# Designing a minibinder against NrdR

The binder covers a mostly helical surface of the bacterial transcriptional repressor NrdR, where nonpolar side chains lie among charged residues and neighbouring loops. It is a 64-residue minibinder that meets this surface mainly through its first and third helices. All structures and binding effects described here are predicted by computer, and none is measured in a laboratory.

Target sequence: MKCPSCGHPDSRVIDSRGAHEGEAIRRRRECEECGRRFTTYERIEERPPVVVKKNGNRVPYDRSKVMESITIACRKRGIPVETLEAVVDRLEREFSERAGGEITTDEIGAGIMTQLRGLDQVAYVRFASVYREFRDIDQFLEEVKSMRKEGE

Starting binder sequence: SKKKKKIHKLIYKMINLMGDIDDEEEVEYKIRKVYKKVLEISGDEEYAEKVYKLLREVYKILKQ

Computed backbone of the complex, before any changes:
Amino acid sequence: MKCPSCGHPDSRVIDSRGAHEGEAIRRRRECEECGRRFTTYERIEERPPVVVKKNGNRVPYDRSKVMESITIACRKRGIPVETLEAVVDRLEREFSERAGGEITTDEIGAGIMTQLRGLDQVAYVRFASVYREFRDIDQFLEEVKSMRKEGE
Amino acid sequence: SKKKKKIHKLIYKMINLMGDIDDEEEVEYKIRKVYKKVLEISGDEEYAEKVYKLLREVYKILKQ
């Protein structure tokens, strides 16, 4: 692994721990040249599904767009970026398990909403307001009312 | 449609804004402005009223 400080290609692992509920291995590394310590994550490489847009067009899955959407929803909520990355890792595993290797933008949005509902109610509401298209405003209103009663 | 997109933008912009407003009178004023715009765009008073109620309920969550 190339050192971020000096560019030396060799480092030693000084610590390894499970991360993201076993989805990744967090490793602490030390550069063999300059002694800089840094952290890496190892994950199983998975083939991402093809995303089917509402217009029928097929595009490659883009992790950065999903991460950006969650980050915006969670702004000012004080949630560590590591937690947000773990959410995206769980979503990507679920997306990769889809039969046929395809997933719609609606299914991606639904997956994100499920994760955010378990993570932070405010982030959930912010995301839902952007990605529901408000076709079912009655259902959304009823859902929001239900969330308030549970929080009381 | 273009009308639905306008309405959706008004709703999510207001939700993003409301979390930063602590004054209930200010937020009520801004929610009523969204109601009026939704009514103008949609021509549907029942729908605009649902948007108003949704924004009120969301504000309560944002301020829990």

Each candidate adds mutations to the current lead, the best design so far, and is compared with it. Mutations always refer to the binder, and the starting design is the first lead.

## Candidate 1: H8Q, K53E and E57K

What happens when H8Q in helix 1 joins the charge reversals K53E and E57K in helix 3?

Result: The candidate underperforms in silico and is dropped. In the current lead, H8 hydrogen-bonds to the backbone of target E133, K53 rests against target L141, and E57 forms a salt bridge with target R148. The variant cannot be placed reliably, so its contacts are unknown. A lysine near R148 may be repelled, but no mutation can be singled out.

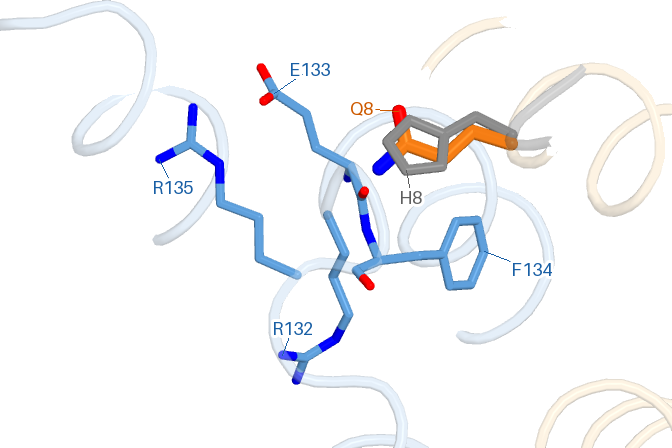
H8Q is overlaid on the earlier design's pose near target E133 and F134, with the old side chain gray, the new one orange and target residues blue. Dashes in these pictures mark polar contacts in a single prediction; the text follows the consensus of the predictions, so the two can differ.

## Candidate 2: K53V and L54M

How does helix 3 respond to K53V and L54M?

Result: Predicted affinity is about the same, and the current lead stays. Valine contacts target L141 as lysine does. Methionine keeps leucine's contacts with target F134, I137 and F140 but loses L141, while binder V51 loses target I137. The patch remains nonpolar, which may explain the tolerance.

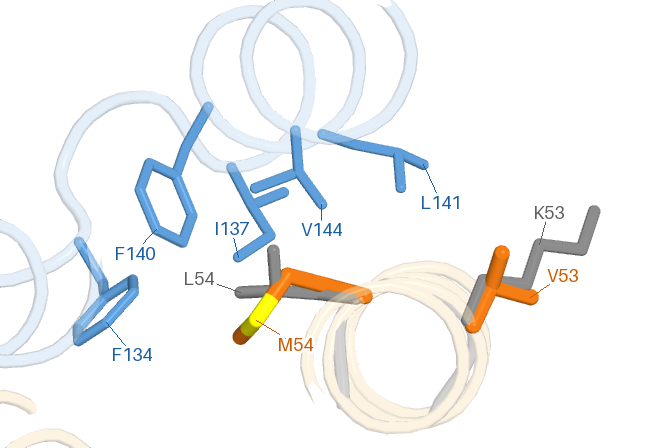
L54M and K53V are shown with target F134, I137, F140 and L141.

## Candidate 3: H8R and S42T

What follows from H8R in helix 1 together with S42T in helix 2?

Result: The predicted effect is neutral, so neither is kept. Arginine gives up histidine's hydrogen bond to target E133 and only grazes that loop. T42 reaches target F134, whereas serine has no steady contact. Binder Y12 loses target S129 and binder I61 loses target M147, so gains and losses may cancel.

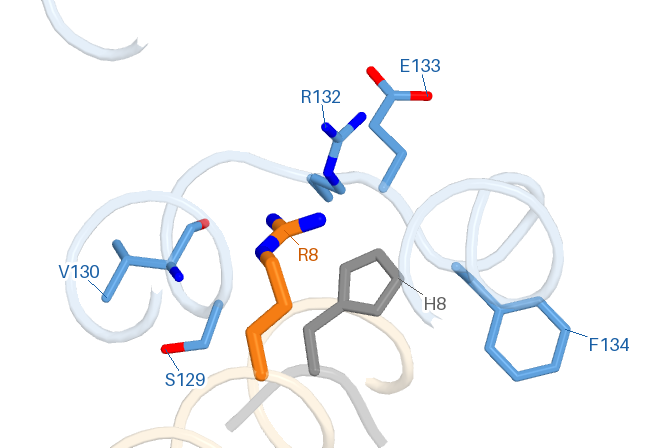
H8R appears beside target S129, V130, R132, E133 and F134.

## Candidate 4: K53L

Does removing a charge from helix 3 with K53L matter?

Result: The candidate matches the current lead in silico and is set aside. Leucine takes over lysine's contact with target L141, while binder Y12 loses target S129. Lysine's carbon chain probably supplies much the same nonpolar contact already.

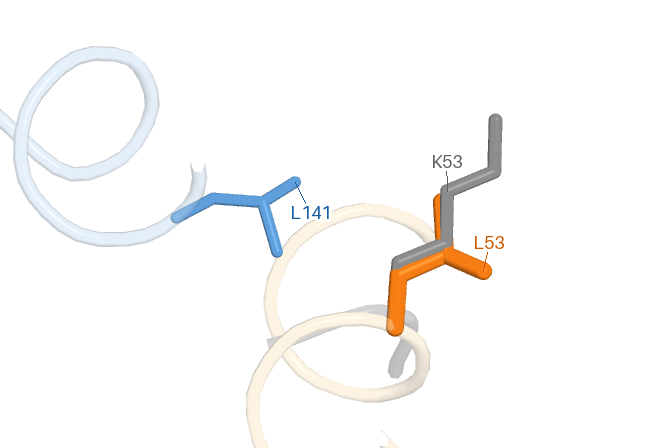
K53L is drawn next to target L141.

## Candidate 5: I15D and L62V

What do I15D in helix 1 and L62V in helix 3 do together?

Result: Predicted affinity is lower, and both are discarded. In the current lead, I15 lies against target S129 and L62 against target V122. The variant has no dependable modelled position. Burying aspartate's charge could be costly, and valine has less reach than leucine, but either explanation is an inference.

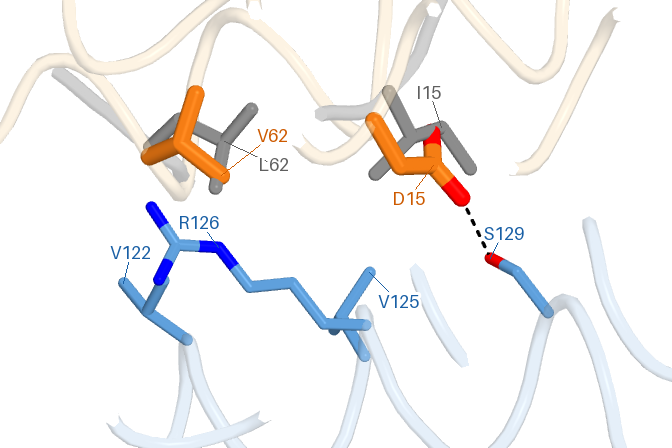
I15D and L62V are shown with target V122, V125, R126 and S129.

## Candidate 6: I61L

What comes of moving a side-chain branch near the end of helix 3 with I61L?

Result: The candidate outperforms the current lead in silico and replaces it. Leucine retains target Q121, M147 and R148 but loses V125 and V144. Binder K53 also loosens from target L141, and binder Q64 loses its hydrogen bond to target Q121. These contacts do not explain the gain, although leucine generally suits a helix better than isoleucine.

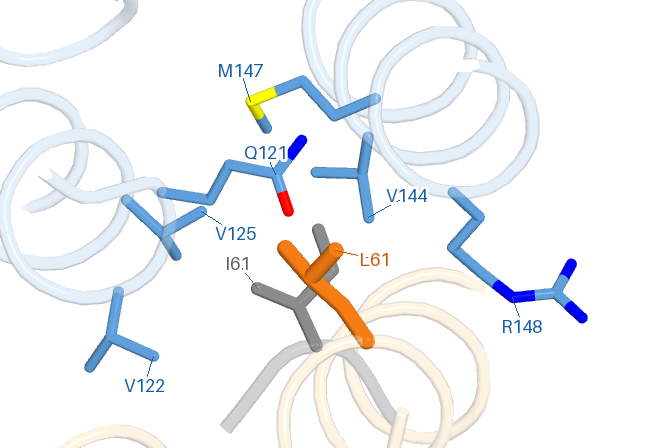
I61L sits among target Q121, V125, V144, M147 and R148.

## Candidate 7: H8W

How does a larger ring in helix 1, H8W, fare?

Result: Predicted affinity is essentially unchanged, and the current lead keeps histidine. Tryptophan trades the hydrogen bond to target E133 for contacts with S129 and F140, while staying against F134. Binder Y12 gains target R126. The added packing may just offset the lost bond.

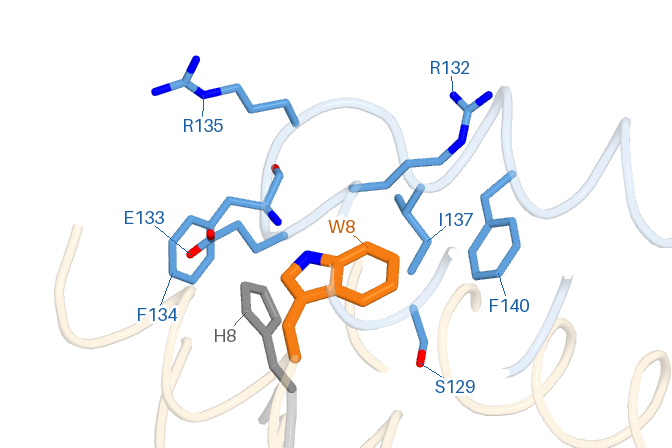
H8W is shown near target S129, E133, F134 and F140.

## Candidate 8: L54Q and E57L

What if helix 3 gains a polar group through L54Q and loses a charge through E57L?

Result: The predicted effect is strongly negative, and the current lead stands. Its L54 nestles among target F134, I137, F140 and L141, and its E57 pairs with target R148. No reliable arrangement emerges for the variant. Glutamine probably suits that oily patch poorly, and leucine cannot form a salt bridge, but their shares of the loss are unknown.

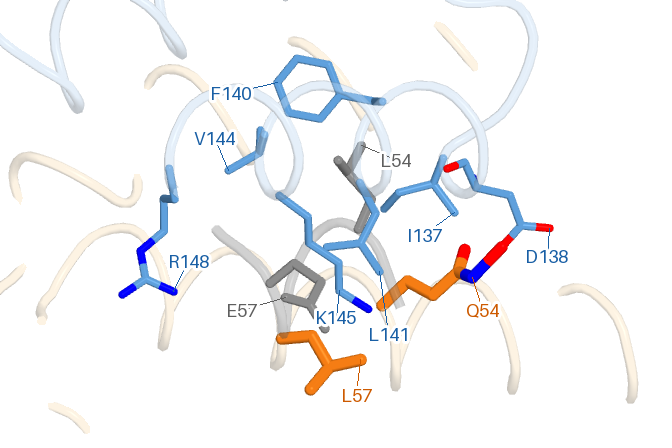
L54Q and E57L appear with target I137, F140, L141, K145 and R148.

## Candidate 9: Y12A

What is the effect of trimming a helix 1 ring to a methyl group with Y12A?

Result: Predicted affinity is higher, so Y12A joins I61L in the current lead. Tyrosine contacts target V130, whereas alanine meets both S129 and V130. Binder H8 loses its hydrogen bond to target E133. A small side chain may let helix 1 settle more comfortably against this surface.

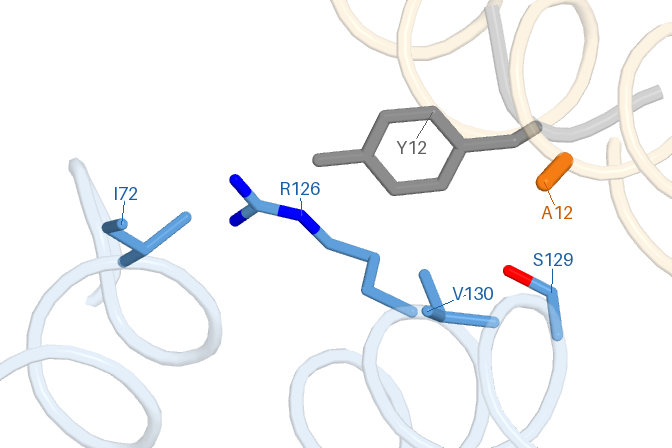
Y12A is drawn with target I72, R126, S129 and V130.

## Candidate 10: E57D

Does shortening an acidic side chain in helix 3 with E57D make a difference?

Result: The candidate underperforms in silico, and glutamate stays. Aspartate preserves the salt bridge with target R148 but no longer touches L141 or K145. The loss comes despite a new salt bridge from binder D20 to target R75, suggesting that glutamate's length matters here.

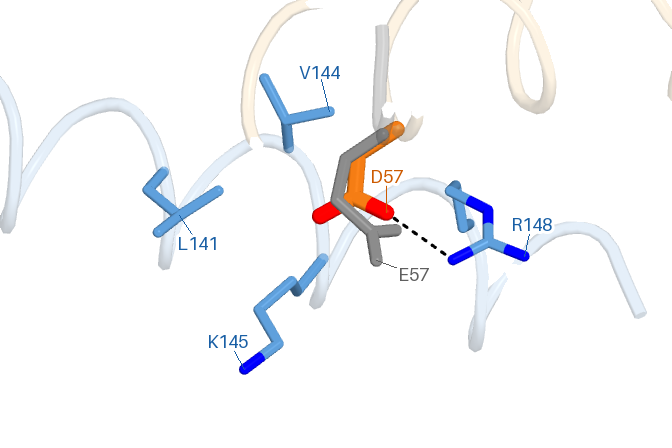
E57D is shown beside target L141, V144, K145 and R148.

## Candidate 11: L54W, L61M and L62Q

How does replacing leucines along helix 3 with L54W, L61M and L62Q turn out?

Result: The predicted effect is negative, and the set is dropped. W54 adds target F134 and V144, M61 adds target Q121, V122, V125 and V144, and Q62 hydrogen-bonds to target R126. Binder V51 loses target I137. The wider contacts do not account for the outcome, though the bulky tryptophan might strain the fit.

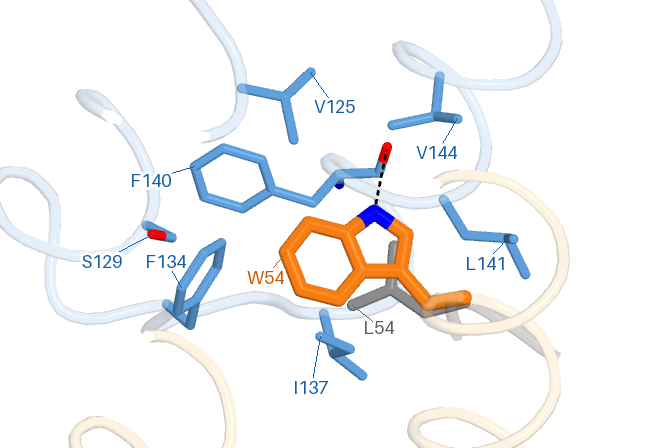
L54W lies among target F134, I137, F140, L141 and V144.

## Candidate 12: I7V, Y47L and V58M

What happens with I7V in helix 1 plus Y47L and V58M in helix 3?

Result: Predicted affinity is lower, leaving the current lead in place. V7 loses isoleucine's contact with target F134. L47 lacks tyrosine's packing and hydrogen bond at F134 and only brushes target I137. M58 keeps target V125 and V144 and adds F140. Poorer coverage of F134 is a plausible cause, but crowding by methionine cannot be excluded.

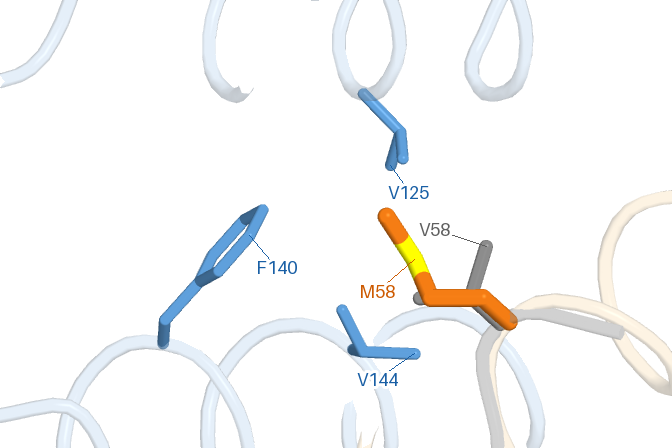
V58M is shown with target V125, F140 and V144.

## Candidate 13: H8W and K53E

What does pairing H8W in helix 1 with K53E in helix 3 produce?

Result: The pair outperforms the current lead in silico and is carried forward. In the outgoing lead, H8 touches target V130 and hydrogen-bonds to the backbone of S129, V130 and R132. Tryptophan keeps the S129 and R132 bonds and lies against F134 and F140. Where K53 only skims target L141, E53 rests on it and forms a salt bridge with K145. Binder N16, D20 and Q64 gain contacts with target R126, R75 and R148, respectively.

Aromatic packing and charge pairing may both help. H8W alone is neutral in candidate 7, but that design lacks Y12A, so the credit cannot simply go to K53E.

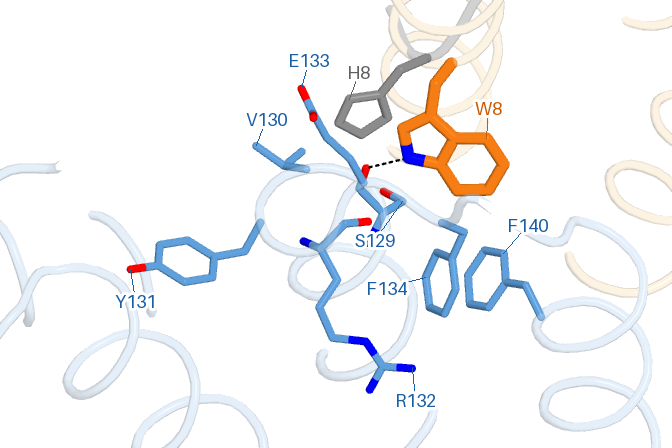
H8W appears beside target S129, V130, R132, F134 and F140.

## Candidate 14: V38A, K60E and L62Q

How do V38A in helix 2 and K60E and L62Q in helix 3 affect the design?

Result: The predicted effect is positive, and all three enter the current lead. Position 38 has no steady target contact before or after. E60 touches target R148 as lysine does, presumably with a more compatible charge, though no salt bridge appears. Q62 keeps target V122 and adds a hydrogen bond to R126. Binder W8 gains target I137, while Q64 loosens from R148. No mutation is isolated, and L62Q also occurs in the underperforming candidate 11.

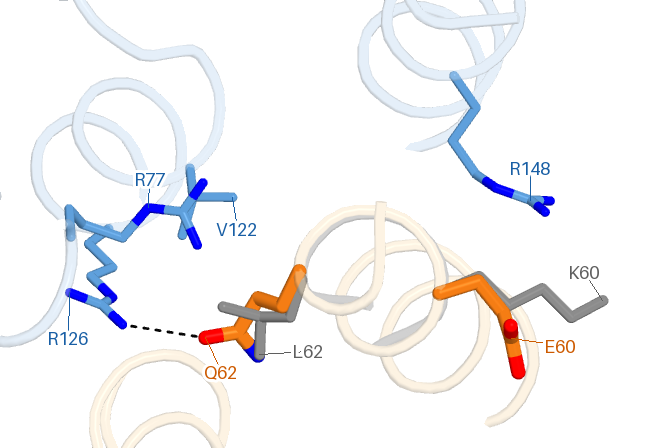
L62Q and K60E are drawn with target R77, V122, R126 and R148.

## Candidate 15: E57K

What does the helix 3 charge reversal E57K do by itself?

Result: It underperforms in silico and is rejected. Lysine still touches target K145 but loses L141, and the salt bridge with R148 gives way to neighbouring positive charges. Binder E60 also loses contact with R148. Repulsion is a likely cause and may contribute in candidate 1 too.

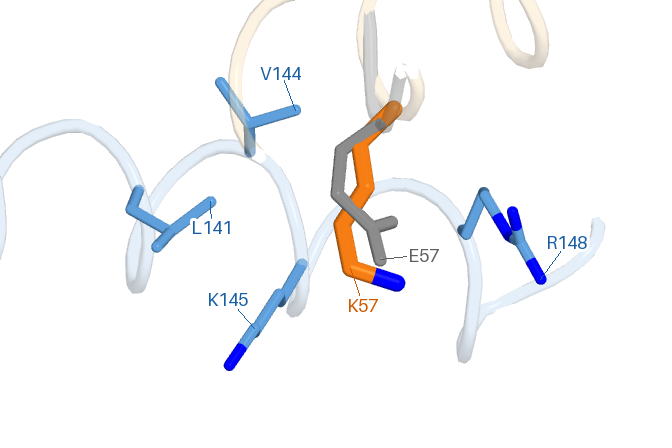
E57K is shown near target L141, K145 and R148.

## Candidate 16: A12K and Q64W

What follows from A12K in helix 1 and Q64W at the binder's tail?

Result: Predicted affinity is much lower, and neither is kept. K12 contacts target S129 and V130 as alanine does, but binder N16 loses target R126. Q64 lightly touches target R148 and G151, whereas tryptophan finds no steady partner. A long, charged residue at position 12 may disturb the seating of helix 1, consistent with Y12A, but Q64W could share the blame.

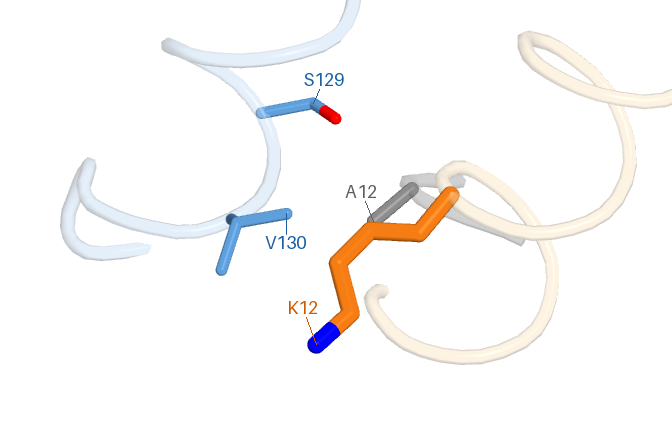
A12K appears with target S129 and V130.

## Candidate 17: N16F

How does an aromatic ring introduced into helix 1 by N16F fare?

Result: The candidate is level with the current lead in silico, so asparagine stays. Phenylalanine keeps target R126 and adds I72 and V130, but the backbone hydrogen bond to target R75 disappears. The nonpolar gain may balance the polar loss.

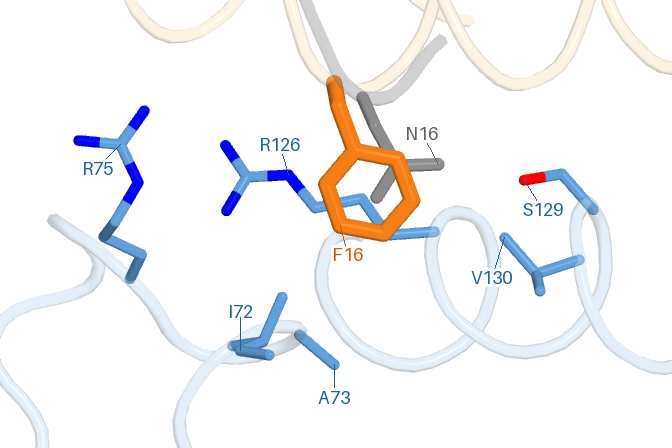
N16F is drawn among target I72, R75, R126 and V130.

## The resulting design

Candidate 14 is the best design overall, with far higher predicted affinity than the start and a confidently modelled interface. It carries H8W, Y12A, V38A, K53E, K60E, I61L and L62Q.

Final binder sequence: SKKKKKIWKLIAKMINLMGDIDDEEEVEYKIRKVYKKALEISGDEEYAEKVYELLREVYELQKQ

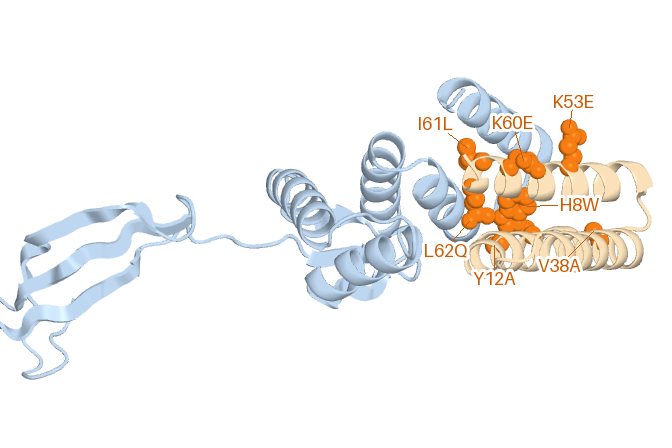
The whole final complex shows the target in pale blue and the binder in pale orange, with side chains that differ from the start as orange spheres.

## What NrdR wants from a binder

The predictions favor a nonpolar core on helix 3. Binder Y47, V51 and L54 cover target I137, with L54 extending to F140 and L141. Binder V58 meets target V125 and V144, and leucine is preferred to isoleucine at position 61.

Around that core, they favor complementary charges: binder E57 with target R148, E53 with target K145, K50 with target D138, and D20 with target R75 and K76. Glutamate at 57 has the clearest support, apparently for both length and charge. Binder E53, E60 and the hydrogen-bonding Q62 are favored only as parts of combinations.

On helix 1, the predictions favor a small residue at position 12, facing target S129 and V130. They also favor keeping a nonpolar I15 and, alongside E53, placing tryptophan at 8 against target F134 and F140.

They argue against shortening E57 or reversing its charge. Less certainly, because these mutations come in groups, they disfavor a polar or very bulky residue at 54, a charge at 12 or 15, and smaller side chains at 7 and 47. Extra contacts alone do not ensure higher predicted affinity.